User: The target is a peptide methionine sulfoxide reductase from Arenibacter, possibly one domain of it, and the binder is a nanobody, numbered sequentially along its chain.
Target sequence: MEAFLKKLQLLPVGYTRVIFNHKVYGLTRSNFNKGKSFKVYAQELGGNNFISFNYYTIHGKGALKPCEMPLQKVTYFIENIIIQGTVL
Starting nanobody: QVQLQESGGGLVQAGGSLRLSCAASGRTSSILMTGWFRQAPGKEREFVAAIFKIFGTTNYADSVKGRFTISRDNAKNTVYLQMNSLKPEDTAVYYCAAAVEISRNRYKDYWGQGTQVTVSS
Structures and outcomes here are all computed; nothing has been measured in a binding experiment. The first variant is T57->I, in the nanobody's CDR2. How does it fare?

Model: In the working design, which for now is the starting nanobody, T57 hydrogen-bonds to the target's Y41 and packs against it. The substitution is predicted to destabilize the complex strongly, and the modelled interface is too uncertain to list new contacts. A likely reason is that isoleucine's side chain is purely hydrocarbon and cannot replace the hydrogen bond. The working design stays as it is.

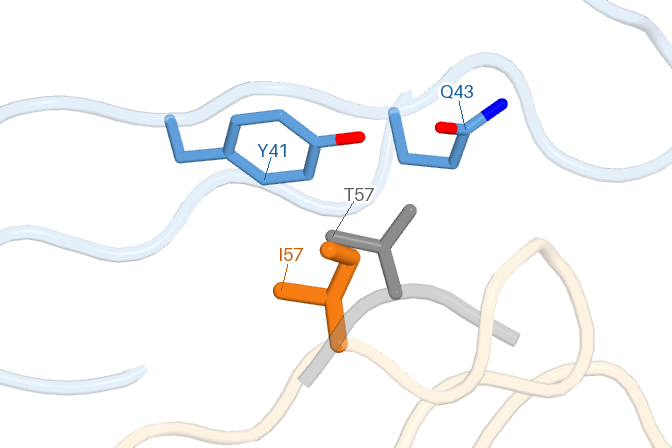
Close-up of T57->I, with the old side chain in gray, the new one in orange and the target's Y41 and Q43 in blue. Dashes in these pictures mark polar contacts in a single prediction; the text goes by what most predictions agree on, which may be fewer bonds.

User: Next, D109->G in CDR3. What does that aspartate do?

Model: Binder D109 forms a salt bridge with the target's R17 and packs on its L88. With glycine there, predicted binding is greatly reduced, and no dependable arrangement of the complex emerges. Glycine has no side chain to supply either contact, which probably contributes. D109 is kept.

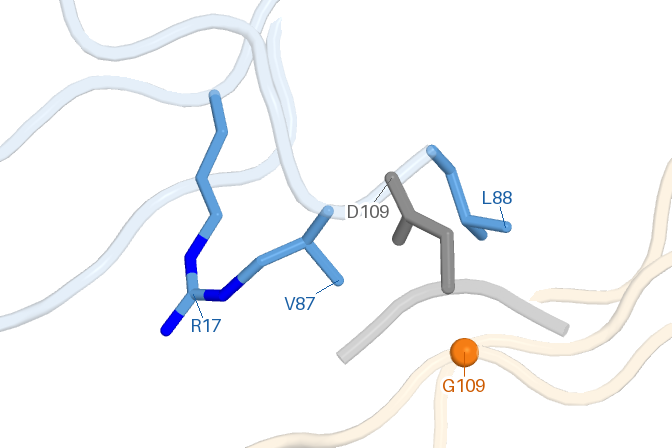
Close-up of D109->G beside the target's R17, V87 and L88.

User: What about its neighbour, K108->W?

Model: Binder K108 makes only a marginal contact with the target's R17. Even so, the variant is predicted to destabilize the complex by a large margin. The model doesn't place tryptophan reliably, and the lysine's sparse contacts don't explain so big a loss. The working design keeps K108.

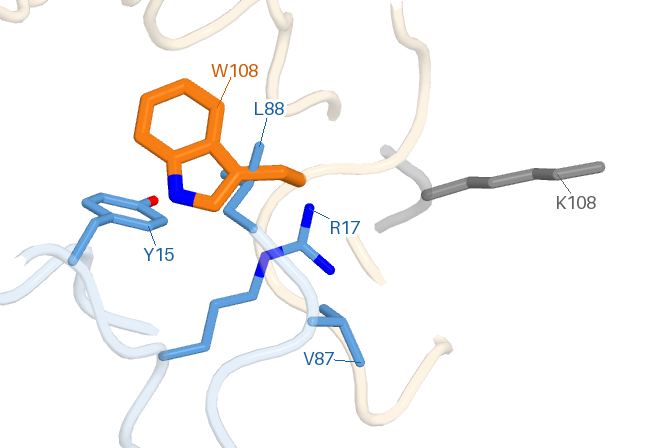
K108->W laid onto the earlier design's pose, with the target's Y15, R17, V87 and L88.

User: Still in CDR3, consider Y107->E.

Model: Y107 packs on the target's V24 and L45, while its backbone hydrogen-bonds to R17. Predicted binding is reduced, plainly though not drastically. E107 still reaches V24 and L45, but the backbone hydrogen bond is gone. A charged side chain probably suits those two hydrophobic residues less well than an aromatic ring. The tyrosine remains.

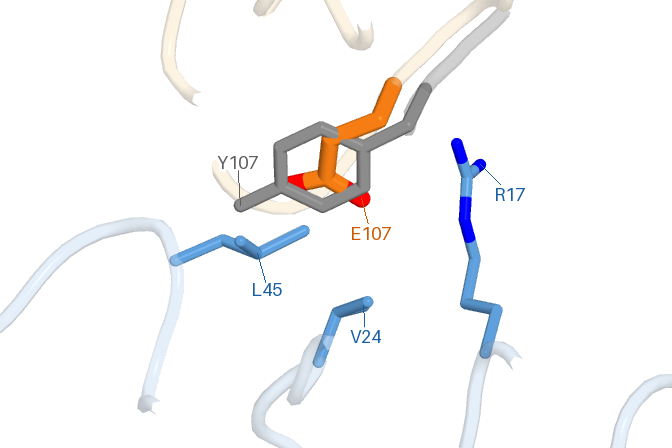
Close-up of Y107->E with the target's R17, V24 and L45.

User: And the opposite charge at that position, Y107->R?

Model: The same tyrosine contacts are at stake: V24 and L45 through packing, R17 through the backbone. Arginine is predicted to destabilize the complex severely, with no trustworthy set of new contacts. It would bring a positive charge near the target's own R17 as well as to a hydrophobic patch, a plausible double penalty. This substitution is not carried forward either.

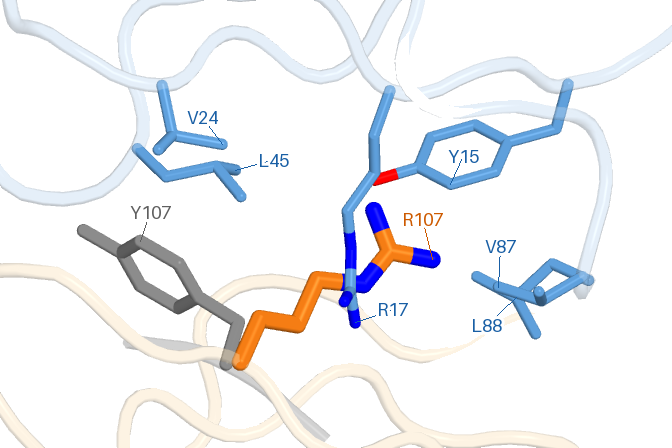
Y107->R laid onto the earlier design's pose, with the target's Y15, R17, V24, L45, V87 and L88.

User: Moving to CDR2, what does I54->Y do?

Model: Binder I54 only grazes the target's Q43, E44, G47 and N48. The larger aromatic residue brings a large predicted loss of binding. Y54 now packs on the target's G46, and binder Y107 gains packing on R17, but binder F55 loses its contact with Q43. Tyrosine's extra bulk may disturb its neighbour, though these contact changes alone don't account for the size of the loss. I54 stays.

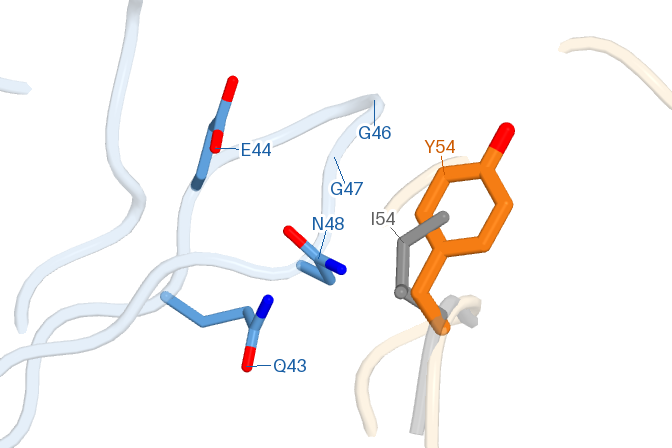
Close-up of I54->Y with the target's Q43, E44, G46, G47 and N48.

User: Now CDR1: L32->A, a much smaller side chain.

Model: L32 packs on the target's L45. The variant is predicted to stabilize the complex, a clear improvement. A32 still packs on L45, so the contact list doesn't explain the gain; it suggests only that the larger leucine isn't needed here. L32->A joins the working design.

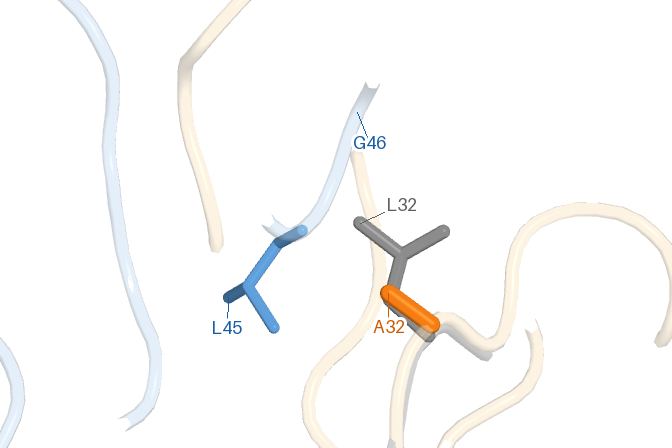
Close-up of L32->A with the target's L45 and G46.

User: Does Y107->R behave differently in this new background?

Model: Here Y107 packs on the target's V24 and L45, and its side chain hydrogen-bonds to the backbone of G46. Predicted binding is again greatly reduced, and again the modelled interface is unreliable. The same inference holds: a positive charge fits poorly beside hydrophobic residues and R17. The working design keeps Y107 alongside A32.

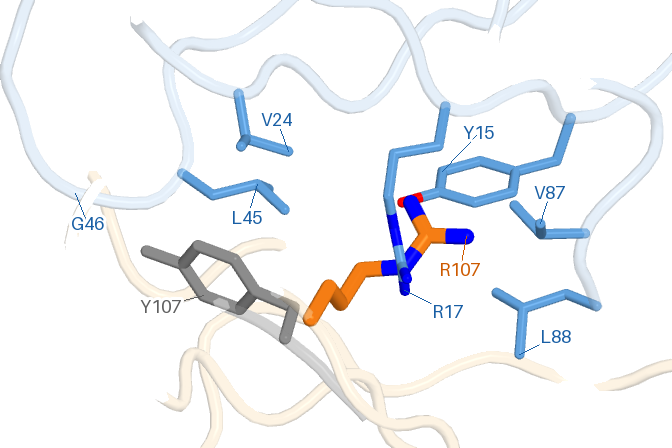
Y107->R laid onto the earlier design's pose, with the target's Y15, R17, V24, L45, G46, V87 and L88.

User: Then F52->N, in CDR2?

Model: F52 packs on five target residues: Y15, G26, Y41, Q43 and L45. Replacing it with asparagine is predicted to destabilize the complex badly, leaving no well-defined interface to describe. Asparagine is smaller and polar, so it probably can't replace the broad hydrophobic surface of the ring. F52 is retained.

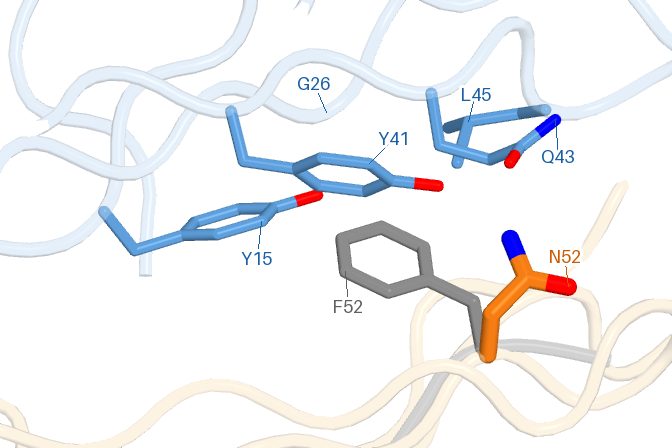
F52->N laid onto the earlier design's pose, with the target's Y15, G26, Y41, Q43 and L45.

User: Another phenylalanine, F55->L?

Model: F55 packs on the target's Q43 and N48. With leucine, predicted binding is clearly improved. L55 keeps both contacts and adds F50, while neighbouring I54 shifts its packing from Q43 to G46. Leucine is smaller but still hydrophobic, which may let it fit better against this mixed surface. The working design now carries L32->A + F55->L.

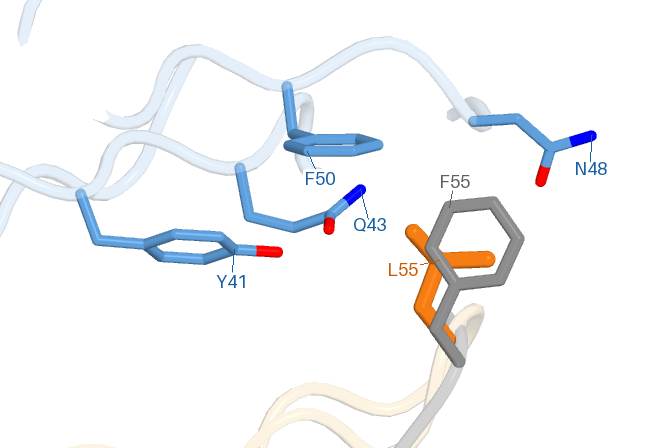
Close-up of F55->L with the target's Y41, Q43, N48 and F50.

User: With those two in place, is T57->I any different?

Model: T57 still hydrogen-bonds to the target's Y41 and packs on it. The predicted effect is once more a large loss. This time the contacts are visible: I57 packs on Y41 without the hydrogen bond, and binder L55 loses its packing on Q43 and F50. The missing polar contact is a likely contributor, since packing on Y41 survives. Threonine stays.

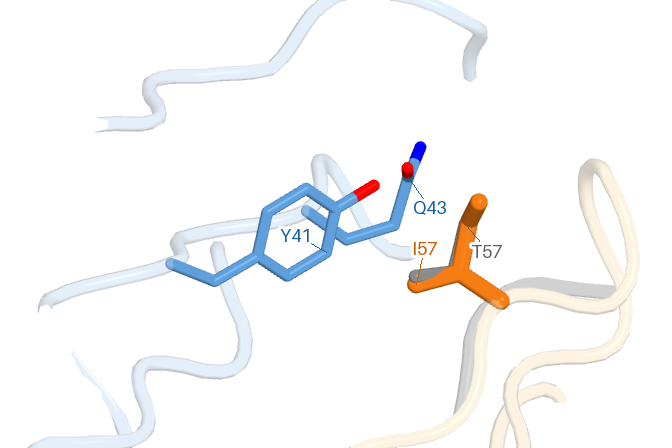
Close-up of T57->I in the updated design, with the target's Y41 and Q43.

User: Try an uncharged replacement in CDR3, Y107->V.

Model: Y107 now packs on the target's V24 and L45, with hydrogen bonds from its backbone to R17 and from its side chain to the backbone of G46. The variant is predicted to destabilize the complex, though less than arginine did. V107 packs on R17, V24 and L45, but both hydrogen bonds disappear. Valine also offers less surface than an aromatic ring, a reasonable explanation for the loss. The design is unchanged.

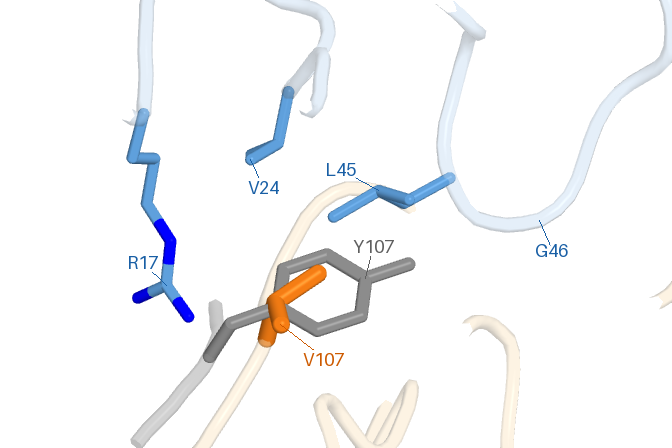
Close-up of Y107->V with the target's R17, V24, L45 and G46.

User: D109->N keeps nearly the same size but removes the charge. What follows?

Model: D109 holds its salt bridge with the target's R17 and packs on L88. Predicted binding falls sharply with asparagine, and the complex has no dependable modelled arrangement. The salt bridge needs a charge that asparagine lacks, but without reliable contacts it's unclear how much of the loss that explains. Aspartate is kept.

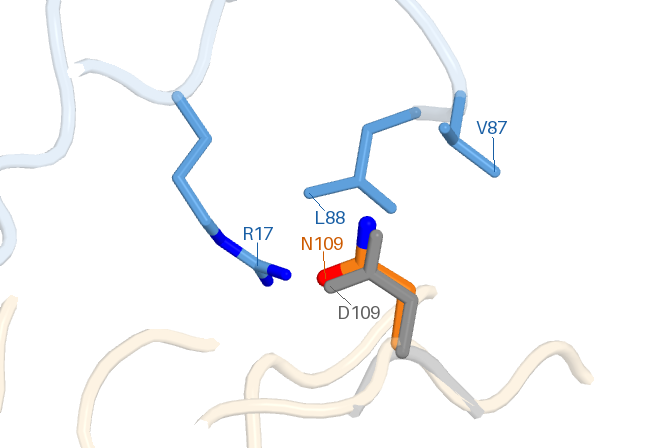
D109->N laid onto the earlier design's pose, with the target's R17, V87 and L88.

User: What if a charge is added instead, with N59->D in CDR2?

Model: N59 hydrogen-bonds to the target's T28 and packs on T28 and Y41. The aspartate variant is predicted to bind less well, a plain loss. D59 keeps the hydrogen bond and the packing on Y41, and gains a salt bridge with the target's K39, but no longer packs on T28. Perhaps the cost of burying a charge outweighs the new salt bridge. N59 remains.

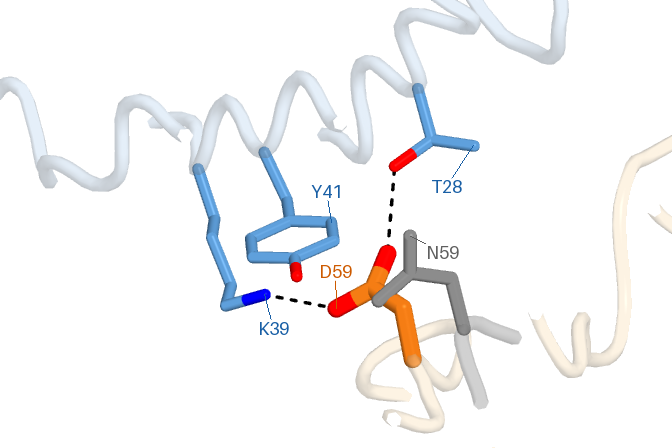
Close-up of N59->D with the target's T28, K39 and Y41.

User: Back to position 109, this time D109->S.

Model: Again the salt bridge with the target's R17 and the packing on L88 are at stake. Predicted binding is essentially unchanged. S109 gives up the salt bridge but still packs on L88, and its side chain hydrogen-bonds to the L88 backbone. That small polar contact may compensate, so the salt bridge doesn't look indispensable. With no gain, D109 stays.

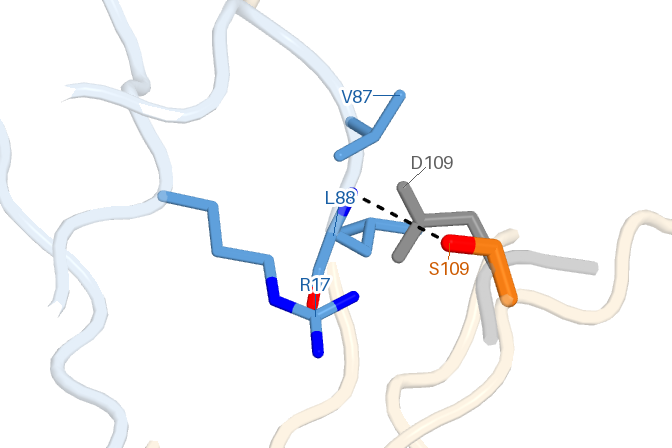
Close-up of D109->S with the target's R17, V87 and L88.

User: And K108->V, smaller than the tryptophan considered earlier?

Model: K108 has no steady contact with the target in this design. Valine nevertheless brings a large predicted loss, and its placement can't be trusted. Both replacements remove lysine's positive charge and add a hydrophobic side chain, but the contacts don't show why either should cost so much. K108 is left alone.

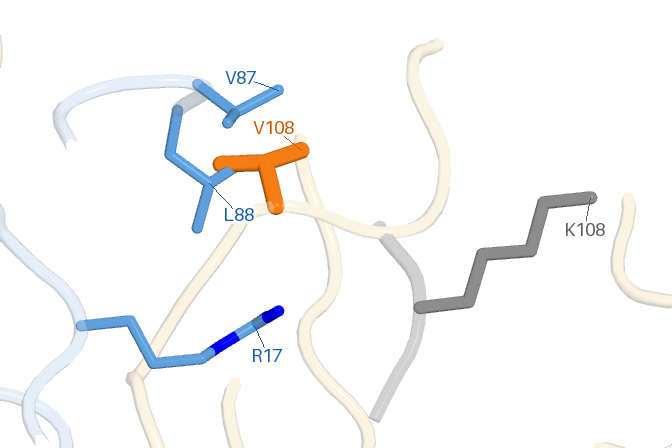
K108->V laid onto the earlier design's pose, with the target's R17, V87 and L88.

User: Y107->F removes only the hydroxyl. Does that matter?

Model: Y107 has its packing on the target's V24 and L45, its backbone hydrogen bond to R17 and its side-chain hydrogen bond to the G46 backbone. The substitution leaves predicted binding about where it was. F107 retains the packing and loses both hydrogen bonds, so the aromatic ring probably matters more than either bond. Tyrosine remains in the working design.

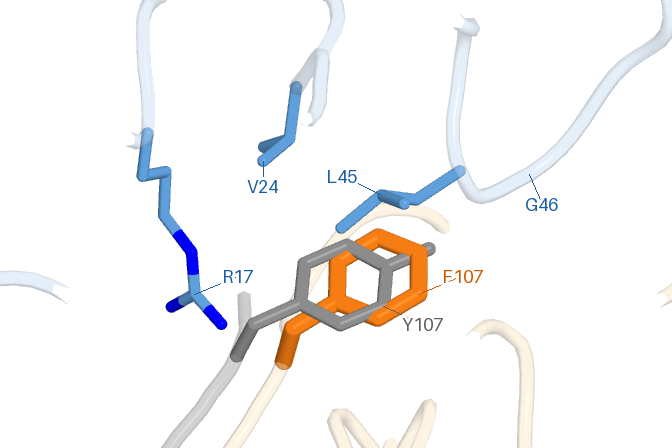
Close-up of Y107->F with the target's R17, V24, L45 and G46.

User: Now A99->D, at the start of CDR3.

Model: A99 just brushes the target's R17 and L45. Aspartate is predicted to stabilize the complex, a clear step up. D99 forms a salt bridge with R17, hydrogen-bonds to Y15 and packs on both. Elsewhere, binder D62 gains packing on F32 and Y107 on R17, while F47 loses Y15 and Y107 loses its bond to G46. The negative charge opposite R17 is the likeliest source of the gain. A99->D is carried forward.

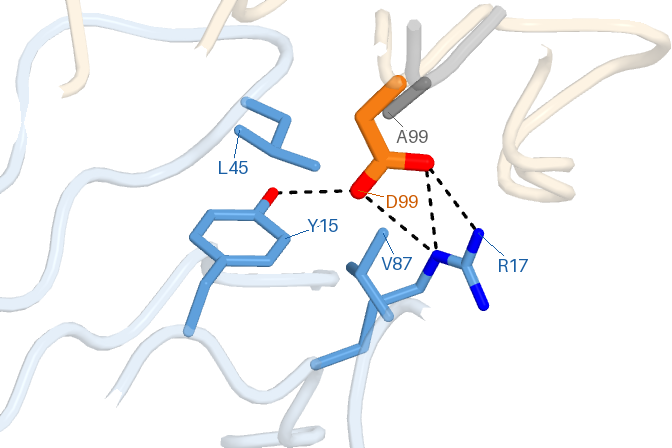
Close-up of A99->D with the target's Y15, R17, L45 and V87.

User: And N105->T, also in CDR3?

Model: The N105 side chain hydrogen-bonds to the backbone of the target's H22. With threonine, predicted binding is roughly the same. T105 makes only faint contact with H22 and V24, so the lost hydrogen bond seems to contribute little. N105 stays.

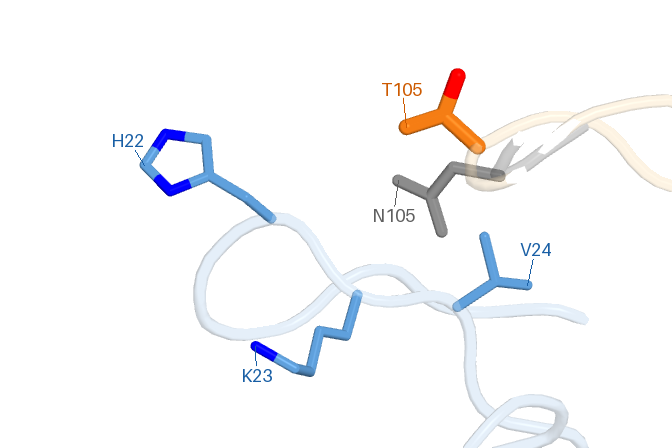
Close-up of N105->T with the target's H22, K23 and V24.

User: Which design is best overall?

Model: It is the starting nanobody with L32->A + F55->L + A99->D, and its predicted improvement over the start is large.
Final nanobody: QVQLQESGGGLVQAGGSLRLSCAASGRTSSIAMTGWFRQAPGKEREFVAAIFKILGTTNYADSVKGRFTISRDNAKNTVYLQMNSLKPEDTAVYYCAADVEISRNRYKDYWGQGTQVTVSS

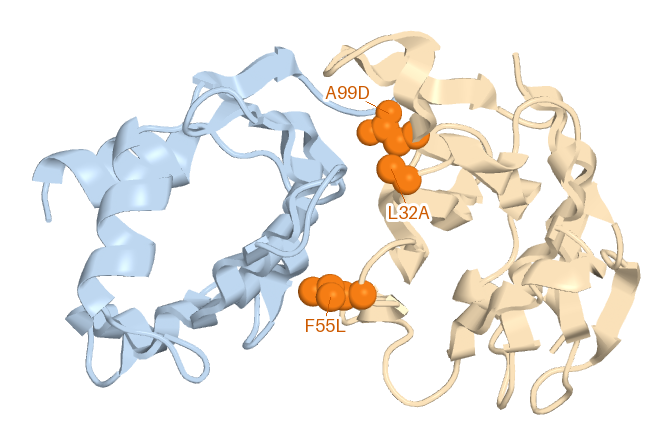
The whole final complex, with the target in pale blue, the binder in pale orange and the side chains changed from the start as orange spheres.

User: So what does this target want from a binder?

Model: The predictions favor a hydrophobic centre bordered by well-placed polar groups. At binder position 52, a large aromatic suits the pocket formed by the target's Y15, G26, Y41, Q43 and L45; asparagine is one to avoid. Position 107 also favors an aromatic, against V24 and L45: phenylalanine does as well as tyrosine, valine is weaker, and either charge is harmful. Position 55 favors leucine over phenylalanine, and position 32 favors alanine over leucine, although the contacts don't explain that second preference.

Around this centre, position 57 needs a side chain that can hydrogen-bond to Y41, as threonine does and isoleucine can't. Position 59 favors neutral asparagine near T28 and Y41 over aspartate, even though the latter gains a salt bridge. Near R17, an acid at position 99 is favored. Position 109 accepts aspartate or serine but not glycine or asparagine, so charge alone doesn't decide it.

Two cautions come without a clear contact-based reason: keep lysine at 108 rather than tryptophan or valine, and avoid tyrosine at 54. Position 105 tolerates threonine. M33, F37, F47 and W111 also pack on the target, but no substitution tests them, so their importance remains open.